Client: The target is a four-helix bundle copper-binding protein from Cytophagales: MEAMQHEHTHTDTCFDCAETCERCVTALLEMGEEDSKGHDLTACIKLCRDCADICTLCGRLEARGSQFMKSYMTVCAEACEACAAECEKHADHVAHCKACAEACRKCAEECRAMAA

The starting nanobody, numbered sequentially like the target, is: QVQLQESGGGLVQAGGSLRLSCAASGSTDRIAIMGWYRQAPGKEREFVAGIFRSGRAAYADSVKGRFTISRDNAKNTVYLQMNSLKPEDTAVYYCAVILKGSFSGRISGEEEYNYWGQGTQVTVSS

Predicted structure:
């Protein structure tokens, strides 16, 4: 039995990002007009939904060592960057958007380092 | 081609501090990750710390809380601030880089590093 090593991997980063995006969507959908304070959150919701799905697939491809992982990293990076940029517009007034933007920036950075 | 030059090594008493620097030259716009490894006499080279262009860092468990990696992207230089040094930290410290496209998700994977410096000796006396 090999010694256990609990190094945080890109697979973990992908699934953390997907989870954070999913929680962000849920939080935004549960906000009332009072809490949103007139901000239009539609683009953020749409991008977080896409990013959650894309990062879920990214994590699965990484975990199985897929031959398509490197080519997929560009799509994952683009989705995470777009989601992060949109979430950052709301980071000062929606805590879930701040957390999501941070997770997306981390995921995108790793994807860009993996892509050519 | 990337060339790496370490500096800042030396002799220090246990409990003391040192700051290592590593300047990169050549095709530096292609560097994705900069890292530090160390090799003690008679031991295999081991990961110490690594850092993305964004400043996000990872550390070996043996140095967490004592060492801090940082980088200056404008100068293409990575630093390793080593505090609370112990005799066990005695080693040759190597700077290394991962190029864009070479990263496979493990910043501590020695095989992922494309270019290495010549090393700088750190000796911690008891």
């Amino acid at each position: 039995m090999e010694a256990m090593q609990h190094e945080h991997t890109h697979t973990d980063t992908c699934f953390d990002c997907a989870e954070t995006c999913e929680r962000c969507v849920t939080a935004l959908l549960e906000m009332g007009e009072e809490d949103s304070k007139g901000h239009d959150l539609t683009a953020c919701i749409k991008l977080c939904r896409d990013c959650a799905d894309i990062c879920t697939l990214c994590g699965r491809l990484e975990a199985r060592g897929s031959q398509f992982m490197k080519s997929y990293m560009t799509v994952c990076a683009e989705a995470c960057e777009a989601c992060a940029a949109e979430c950052e517009k709301h980071a000062d007034h929606v805590a879930h958007c701040k957390a999501c933007a941070e997770a997306c920036r981390k995921c995108a950075e790793e994807c860009r380092a993996m892509a050519a | 081609q990337v060339q790496l030059q370490e500096s800042g090594g030396g002799l220090v008493q246990a409990g003391g501090s040192l700051r290592l620097s590593c300047a990169a030259s050549g095709s530096t716009d292609r560097i994705a990750i900069m890292g530090w490894y160390r090799q003690a006499p008679g031991k295999e080279r081991e990961f110490v710390a690594g850092i993305f262009r964004s400043g996000r860092a990872a550390y070996a468990d043996s140095v967490k809380g004592r060492f801090t990696i940082s980088r200056d992207n404008a100068k293409n230089t990575v630093y390793l601030q080593m505090n609370s040094l112990k005799p066990e930290d005695t080693a040759v410290y190597y700077c290394a880089v991962i190029l864009k496209g070479s990263f496979s998700g493990r910043i501590s994977g020695e095989e992922e590093y494309n270019y290495w410096g010549q090393g700088t000796q750190v000796t911690v006396s008891s």

Consultant: All structures and binding effects here are model predictions, so experiments might show something different.

Client: For the first trial, I need a binder at least as good as the reference, currently the starting design. Does S54G with F103S clear that bar?

Consultant: No, it is predicted to fall short. In the reference, S54 in CDR2 hydrogen-bonds to the target's E109, and F103 in CDR3 rests against its E110, A113 and M114. The variant has no reliable pose. Losing either the hydroxyl or the ring could be responsible.

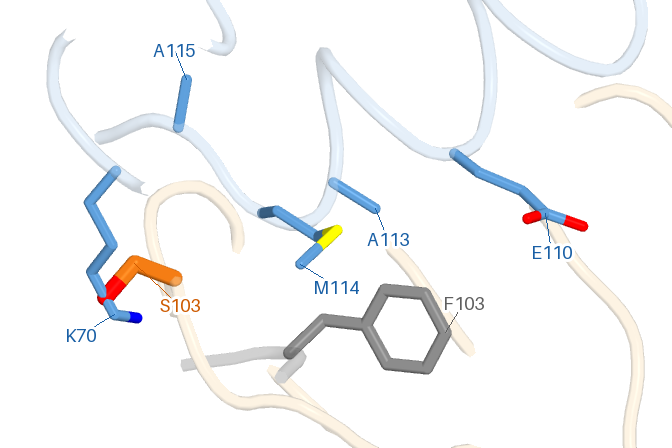
F103S overlaid on the reference pose near E110, A113 and M114, with the old side chain gray, the new one orange and target residues blue. Each close-up shows one of several predicted models, with close polar atoms joined by dashes; the text follows the consensus of the predictions, so the two can differ.

Client: Would S54N with F103M make binding worse or better?

Consultant: Worse, by prediction, with no dependable placement. Asparagine can hydrogen-bond and methionine is hydrophobic, but they may lack serine's fit to the target's E109 and the ring's flat face against its helix.

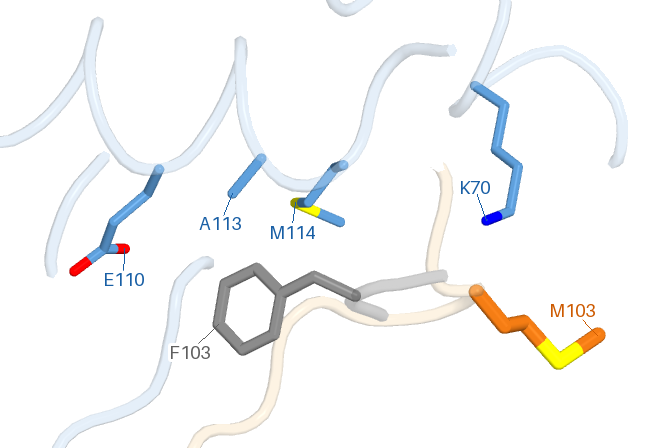
F103M superimposed on the reference pose beside the target's E110, A113 and M114.

Client: After G105R and I107V in CDR3, does the binder attach better?

Consultant: No, it is expected to attach less well, and its pose is uncertain. G105 grazes the target's T9, H10 and M114, while I107 just reaches E7. Arginine may be too bulky for a spot occupied by glycine, though the shorter valine could also matter.

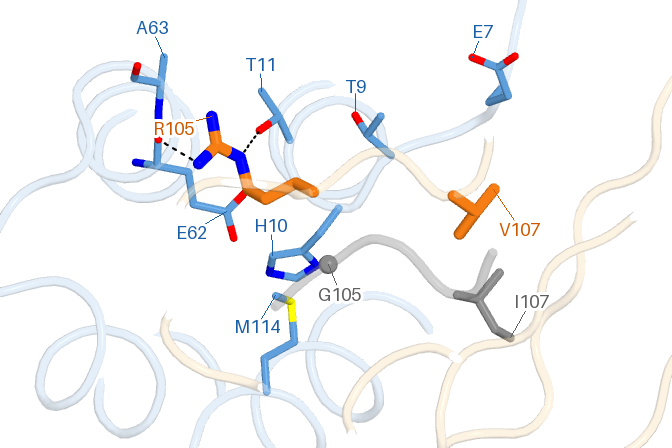
G105R and I107V with the target's E7, T9, H10, E62 and M114.

Client: Is S54E with G105D a favourable change?

Consultant: No, it is predicted to be unfavourable, without a credible pose. Glutamate replaces the serine bonded to the target's E109, so like charges may repel. Aspartate also takes away glycine's backbone freedom near the target's H10.

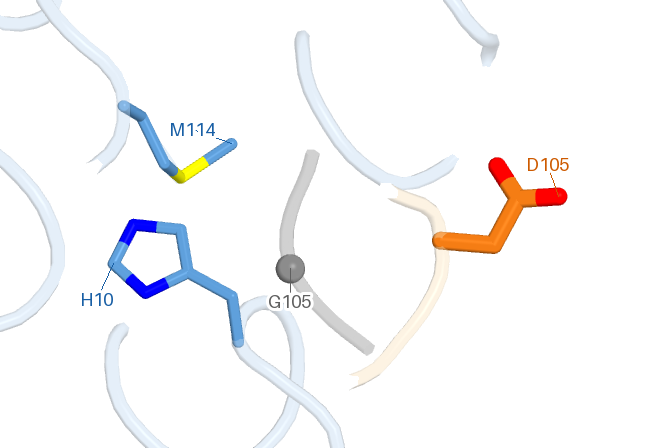
G105D overlaid on the reference pose next to the target's H10 and M114.

Client: How do R53K and K100L look for binding?

Consultant: Promising: predicted binding improves, and this becomes the reference. In CDR2, R53 has no stable contact, whereas K53 brushes the target's E109. In CDR3, K100 skims the target's A113 and A115, and L100 skims R112, A113 and A116. An uncharged side chain may suit those alanines and the positive R112, but such faint contacts cannot settle the cause.

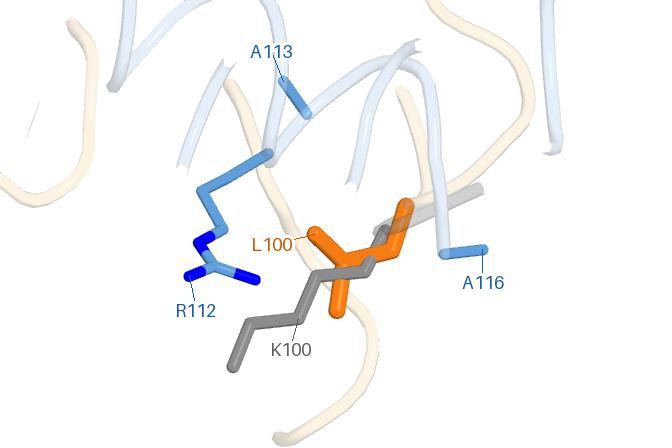
K100L beside the target's R112, A113 and A116.

Client: Does L100A with S104N at least equal the new reference?

Consultant: Yes, it roughly matches it in the prediction, so the reference stays. A100 still lightly touches the target's A113, now with A115. S104 only grazes the target's E62 and M114, whereas N104 hydrogen-bonds to K70, as does the binder's F103 backbone. Either the added bonds count for little or the smaller alanine offsets them.

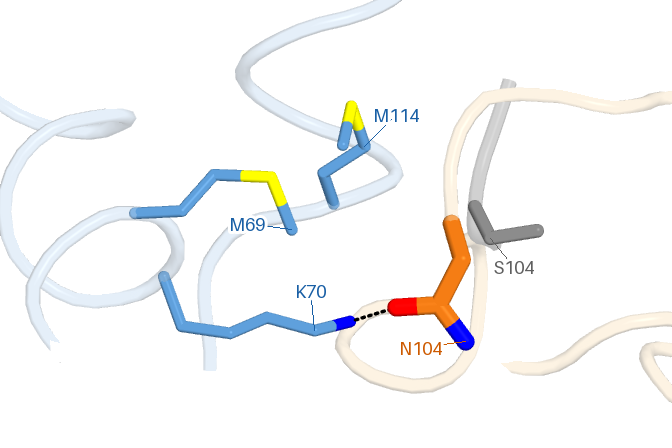
S104N with the target's M69, K70 and M114.

Client: Would F103I with S104G weaken or strengthen binding?

Consultant: The prediction is far weaker binding, with no trustworthy pose. Branched isoleucine probably cannot cover the target's E110, A113 and M114 as the ring does. Glycine at 104 removes only light contacts, but may loosen the loop.

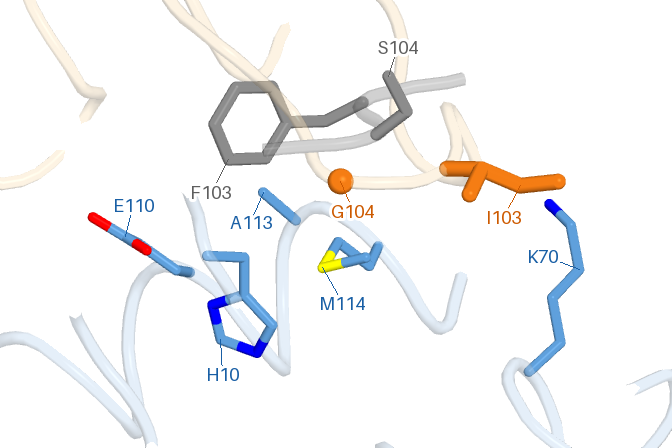
F103I placed on the reference pose with S104G, near the target's K70, E110, A113 and M114.

Client: Does the binder attach better after L100Y and G105M?

Consultant: No, modelled attachment is much poorer, and no clear pose emerges. L100 lies at the target's R112, A113 and A116, and G105 near its H8, T9, H10 and M114. Both positions grow, so this trial cannot separate them, but the earlier losses involving G105 make methionine the likelier problem.

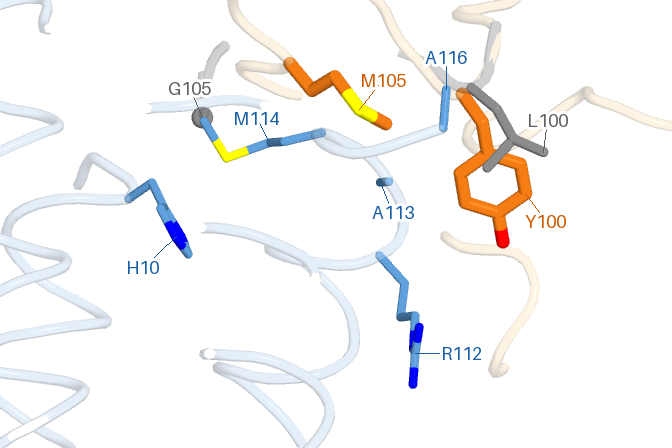
L100Y and G105M overlaid on the reference pose, with the target's H10, R112, A113 and M114.

Client: Is S54N with G101L favourable?

Consultant: No, it is strongly unfavourable in the prediction, leaving the placement unresolved. S54 bonds to the target's E109 through both side chain and backbone. G101 in CDR3 uses its backbone to bond to the target's K70 and the backbone of A113. That close approach may leave no room for leucine, and asparagine may disturb the E109 bonds.

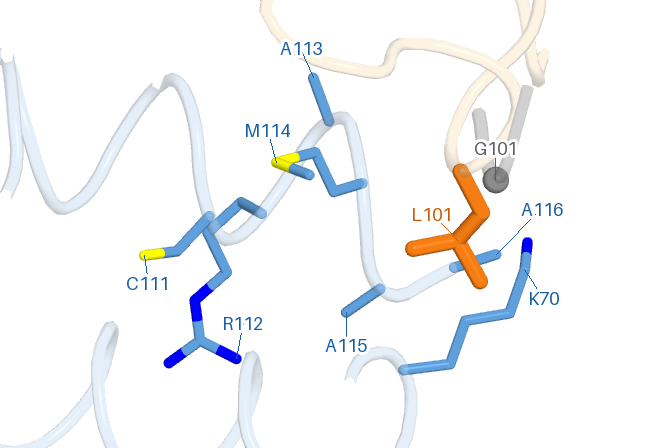
G101L superimposed on the reference pose among the target's K70, A113, M114 and A115.

Client: How does G101Q with G109L look?

Consultant: Poor; predicted binding deteriorates sharply, with no convincing pose. The binder's G109 has no lasting target contact, though it may help CDR3 bend. Polar glutamine at 101 accompanies a large loss just as leucine does, which suggests that size matters next to the target's K70 and A113.

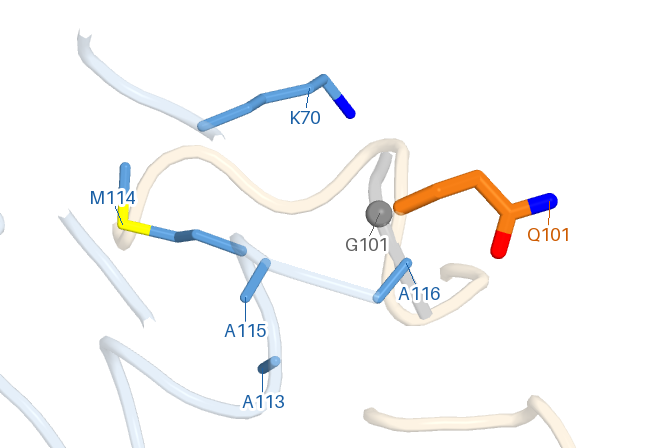
G101Q overlaid on the reference pose near the target's K70, A113 and A115.

Client: Is F52Y with G105L at least as good as the reference?

Consultant: No, it is predicted to fall far short and lacks a reliable pose. F52 in CDR2 lies against the target's E109 and E110, where an extra hydroxyl might not fit. Leucine also puts bulk at 105, close to the target's H10 and M114.

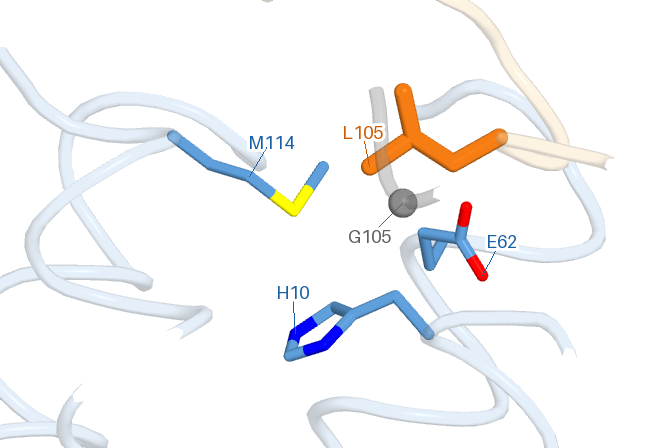
G105L with the target's H10, E62 and M114.

Client: Would S104N with N114A make binding worse or better?

Consultant: Neither, according to the prediction, and the reference is kept. N104 and the F103 backbone again bond to the target's K70. The binder's residue 114, in CDR3, has no steady contact in either form, while its A32 in CDR1 stops packing against the target's A113. Extra hydrogen bonds again bring no net gain.

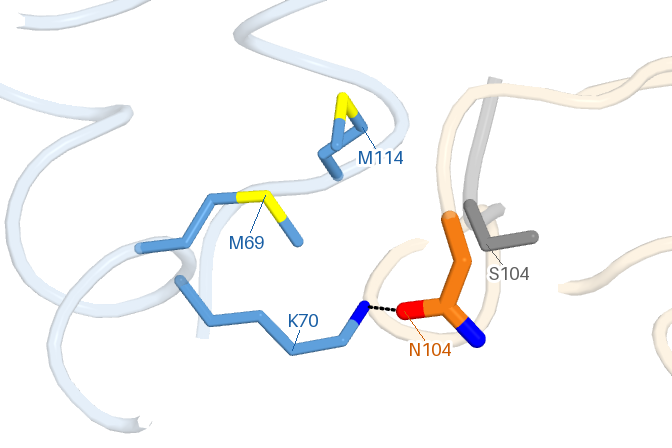
S104N alongside the target's M69, K70 and M114.

Client: Do S54R and F103V make the binder attach better?

Consultant: No, it is expected to attach far less well, with its position in doubt. Arginine's charge complements the target's E109, but its length may spoil serine's short-range bonds. Valine offers much less surface than phenylalanine to E110, A113 and M114.

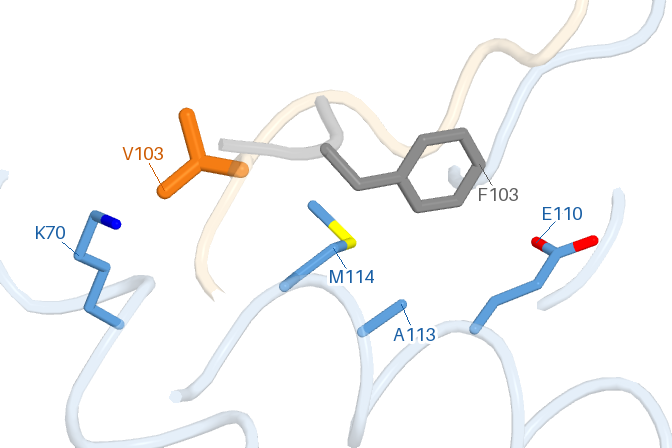
F103V placed on the reference pose by the target's E110, A113 and M114.

Client: Is F103Y with S104N a favourable change?

Consultant: Yes, it is predicted to be favourable, and both carry into the reference. Y103 keeps the ring against the target's E110, A113 and M114, while its backbone and N104 bond to K70. Those bonds also appear in the two neutral S104N trials, so tyrosine plausibly makes the difference, alone or with asparagine. The contacts do not reveal what its hydroxyl adds.

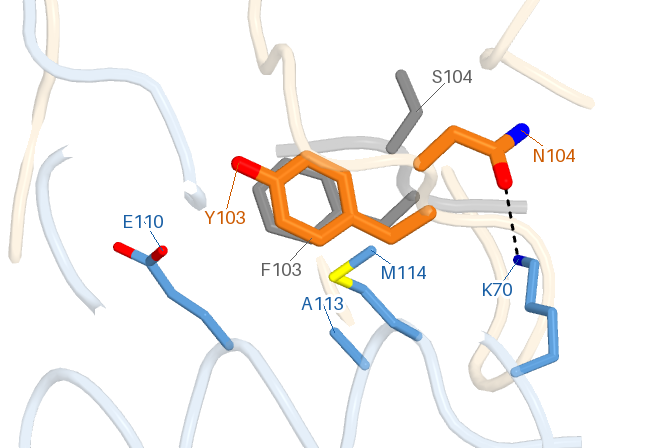
F103Y and S104N with the target's K70, E110, A113 and M114.

Client: How does L99P with Y103R look?

Consultant: Poor; modelled binding drops steeply, and no pose is dependable. L99 only brushes the target's A113, but proline could reshape CDR3. Arginine might pair with the target's E110, yet it gives up the aromatic face over A113 and M114.

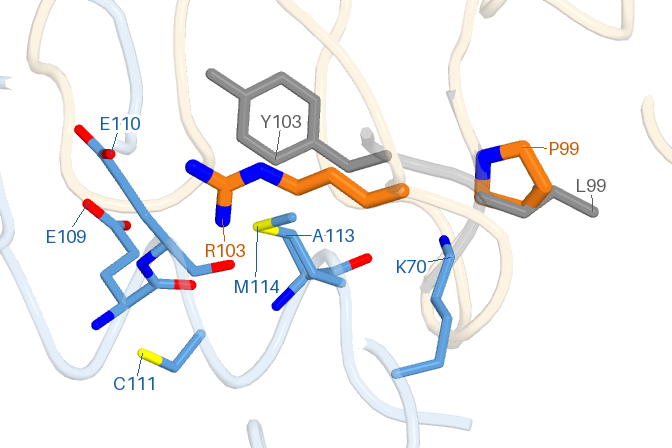
Y103R and L99P overlaid on the reference pose, near the target's E110, A113 and M114.

Client: Does A58F with S102E measure up to the reference?

Consultant: Yes, it is predicted to surpass it and takes its place. A58 in CDR2 makes no steady contact, whereas F58 packs against the target's H8, and the binder's R106 now rests on T9. E102 in CDR3, like the serine, only skims the target's K70 and A113. The added packing may explain the gain, though attraction between E102 and K70 could contribute.

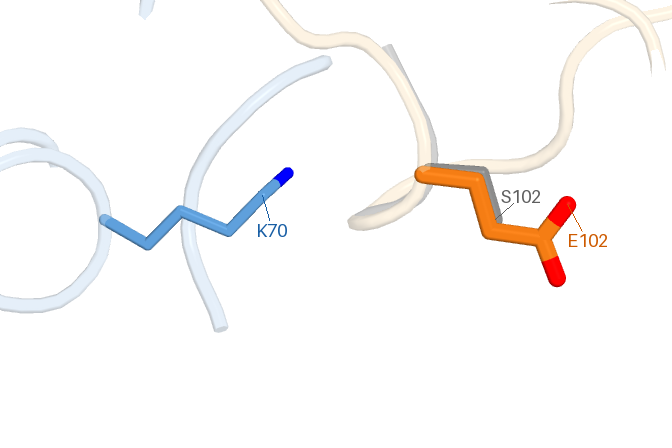
S102E beside the target's K70.

Client: Would A32I with G105W hurt or help binding?

Consultant: It hurts greatly in the prediction, leaving no credible pose. A32 sits against the target's A113, and G105 now forms a backbone-to-backbone hydrogen bond with H10. Both contacts imply close spacing, which either larger side chain could disrupt.

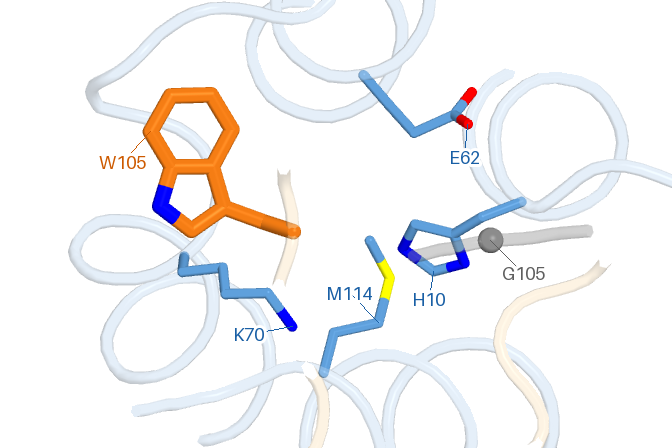
G105W superimposed on the reference pose, with the target's H10, E62, K70 and M114.

Client: After L100Y and E112Q, does the binder attach better?

Consultant: Yes, it is predicted to attach better, and this becomes the reference. Y100 packs against the target's R112 and A113, which leucine only grazes. The binder's residue 112, in CDR3, has no stable contact before or after. The gain comes despite Y103 and N104 losing their bonds to K70. The ring's broader surface is a plausible cause, although removing a negative charge may help too. This also suggests that G105M drives the loss in the earlier L100Y trial.

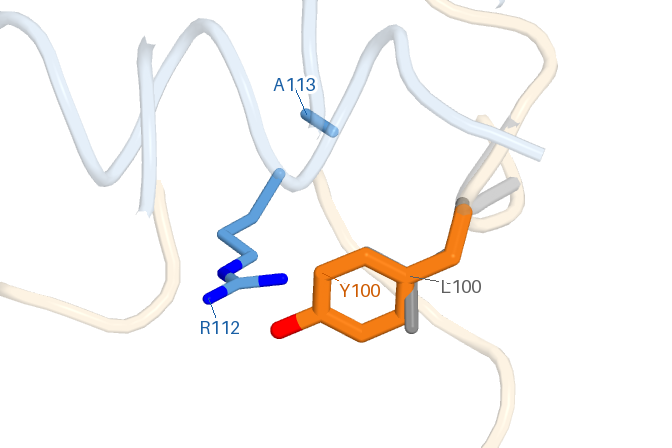
L100Y with the target's R112 and A113.

Client: Which design is best overall?

Consultant: This latest one, carrying R53K, A58F, L100Y, S102E, F103Y, S104N and E112Q. It is predicted to bind far better than the start, and its modelled interface is confident: QVQLQESGGGLVQAGGSLRLSCAASGSTDRIAIMGWYRQAPGKEREFVAGIFKSGRAFYADSVKGRFTISRDNAKNTVYLQMNSLKPEDTAVYYCAVILYGEYNGRISGEEQYNYWGQGTQVTVSS

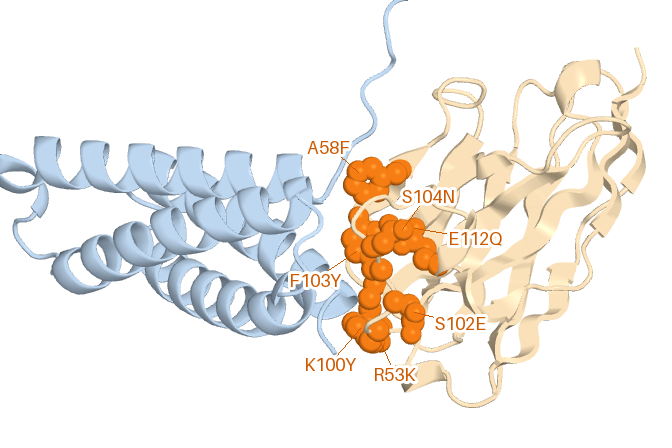
The final complex, with the target pale blue, the binder pale orange and side chains that differ from the start as orange spheres.

Client: What does this target want from a binder?

Consultant: The predictions favor aromatic rings along the target's helix from E109 to M114: F52 on E109 and E110, Y100 on R112 and A113, and Y103 on E110, A113 and M114. Polar support comes from the binder's S54, bonded to E109, and R56, which forms salt bridges with E109 and E110 and packs on K106.

On the target's N-terminal loop, the favored design has F58 against H8, R106 against E7 and T9, S108 bonded to E7, and framework D61 bonded to Q5. Small residues appear to suit the closest approaches: A32 at the target's A113, G101 bonding through its backbone to K70, A113 and A115, and G105 to H10.

The predictions argue against replacing S54, G101 or G105, or putting a non-aromatic residue at 103, though every such substitution comes paired with another. They also give little reason to chase extra hydrogen bonds to the target's K70, since the best design does without those from Y103 and N104.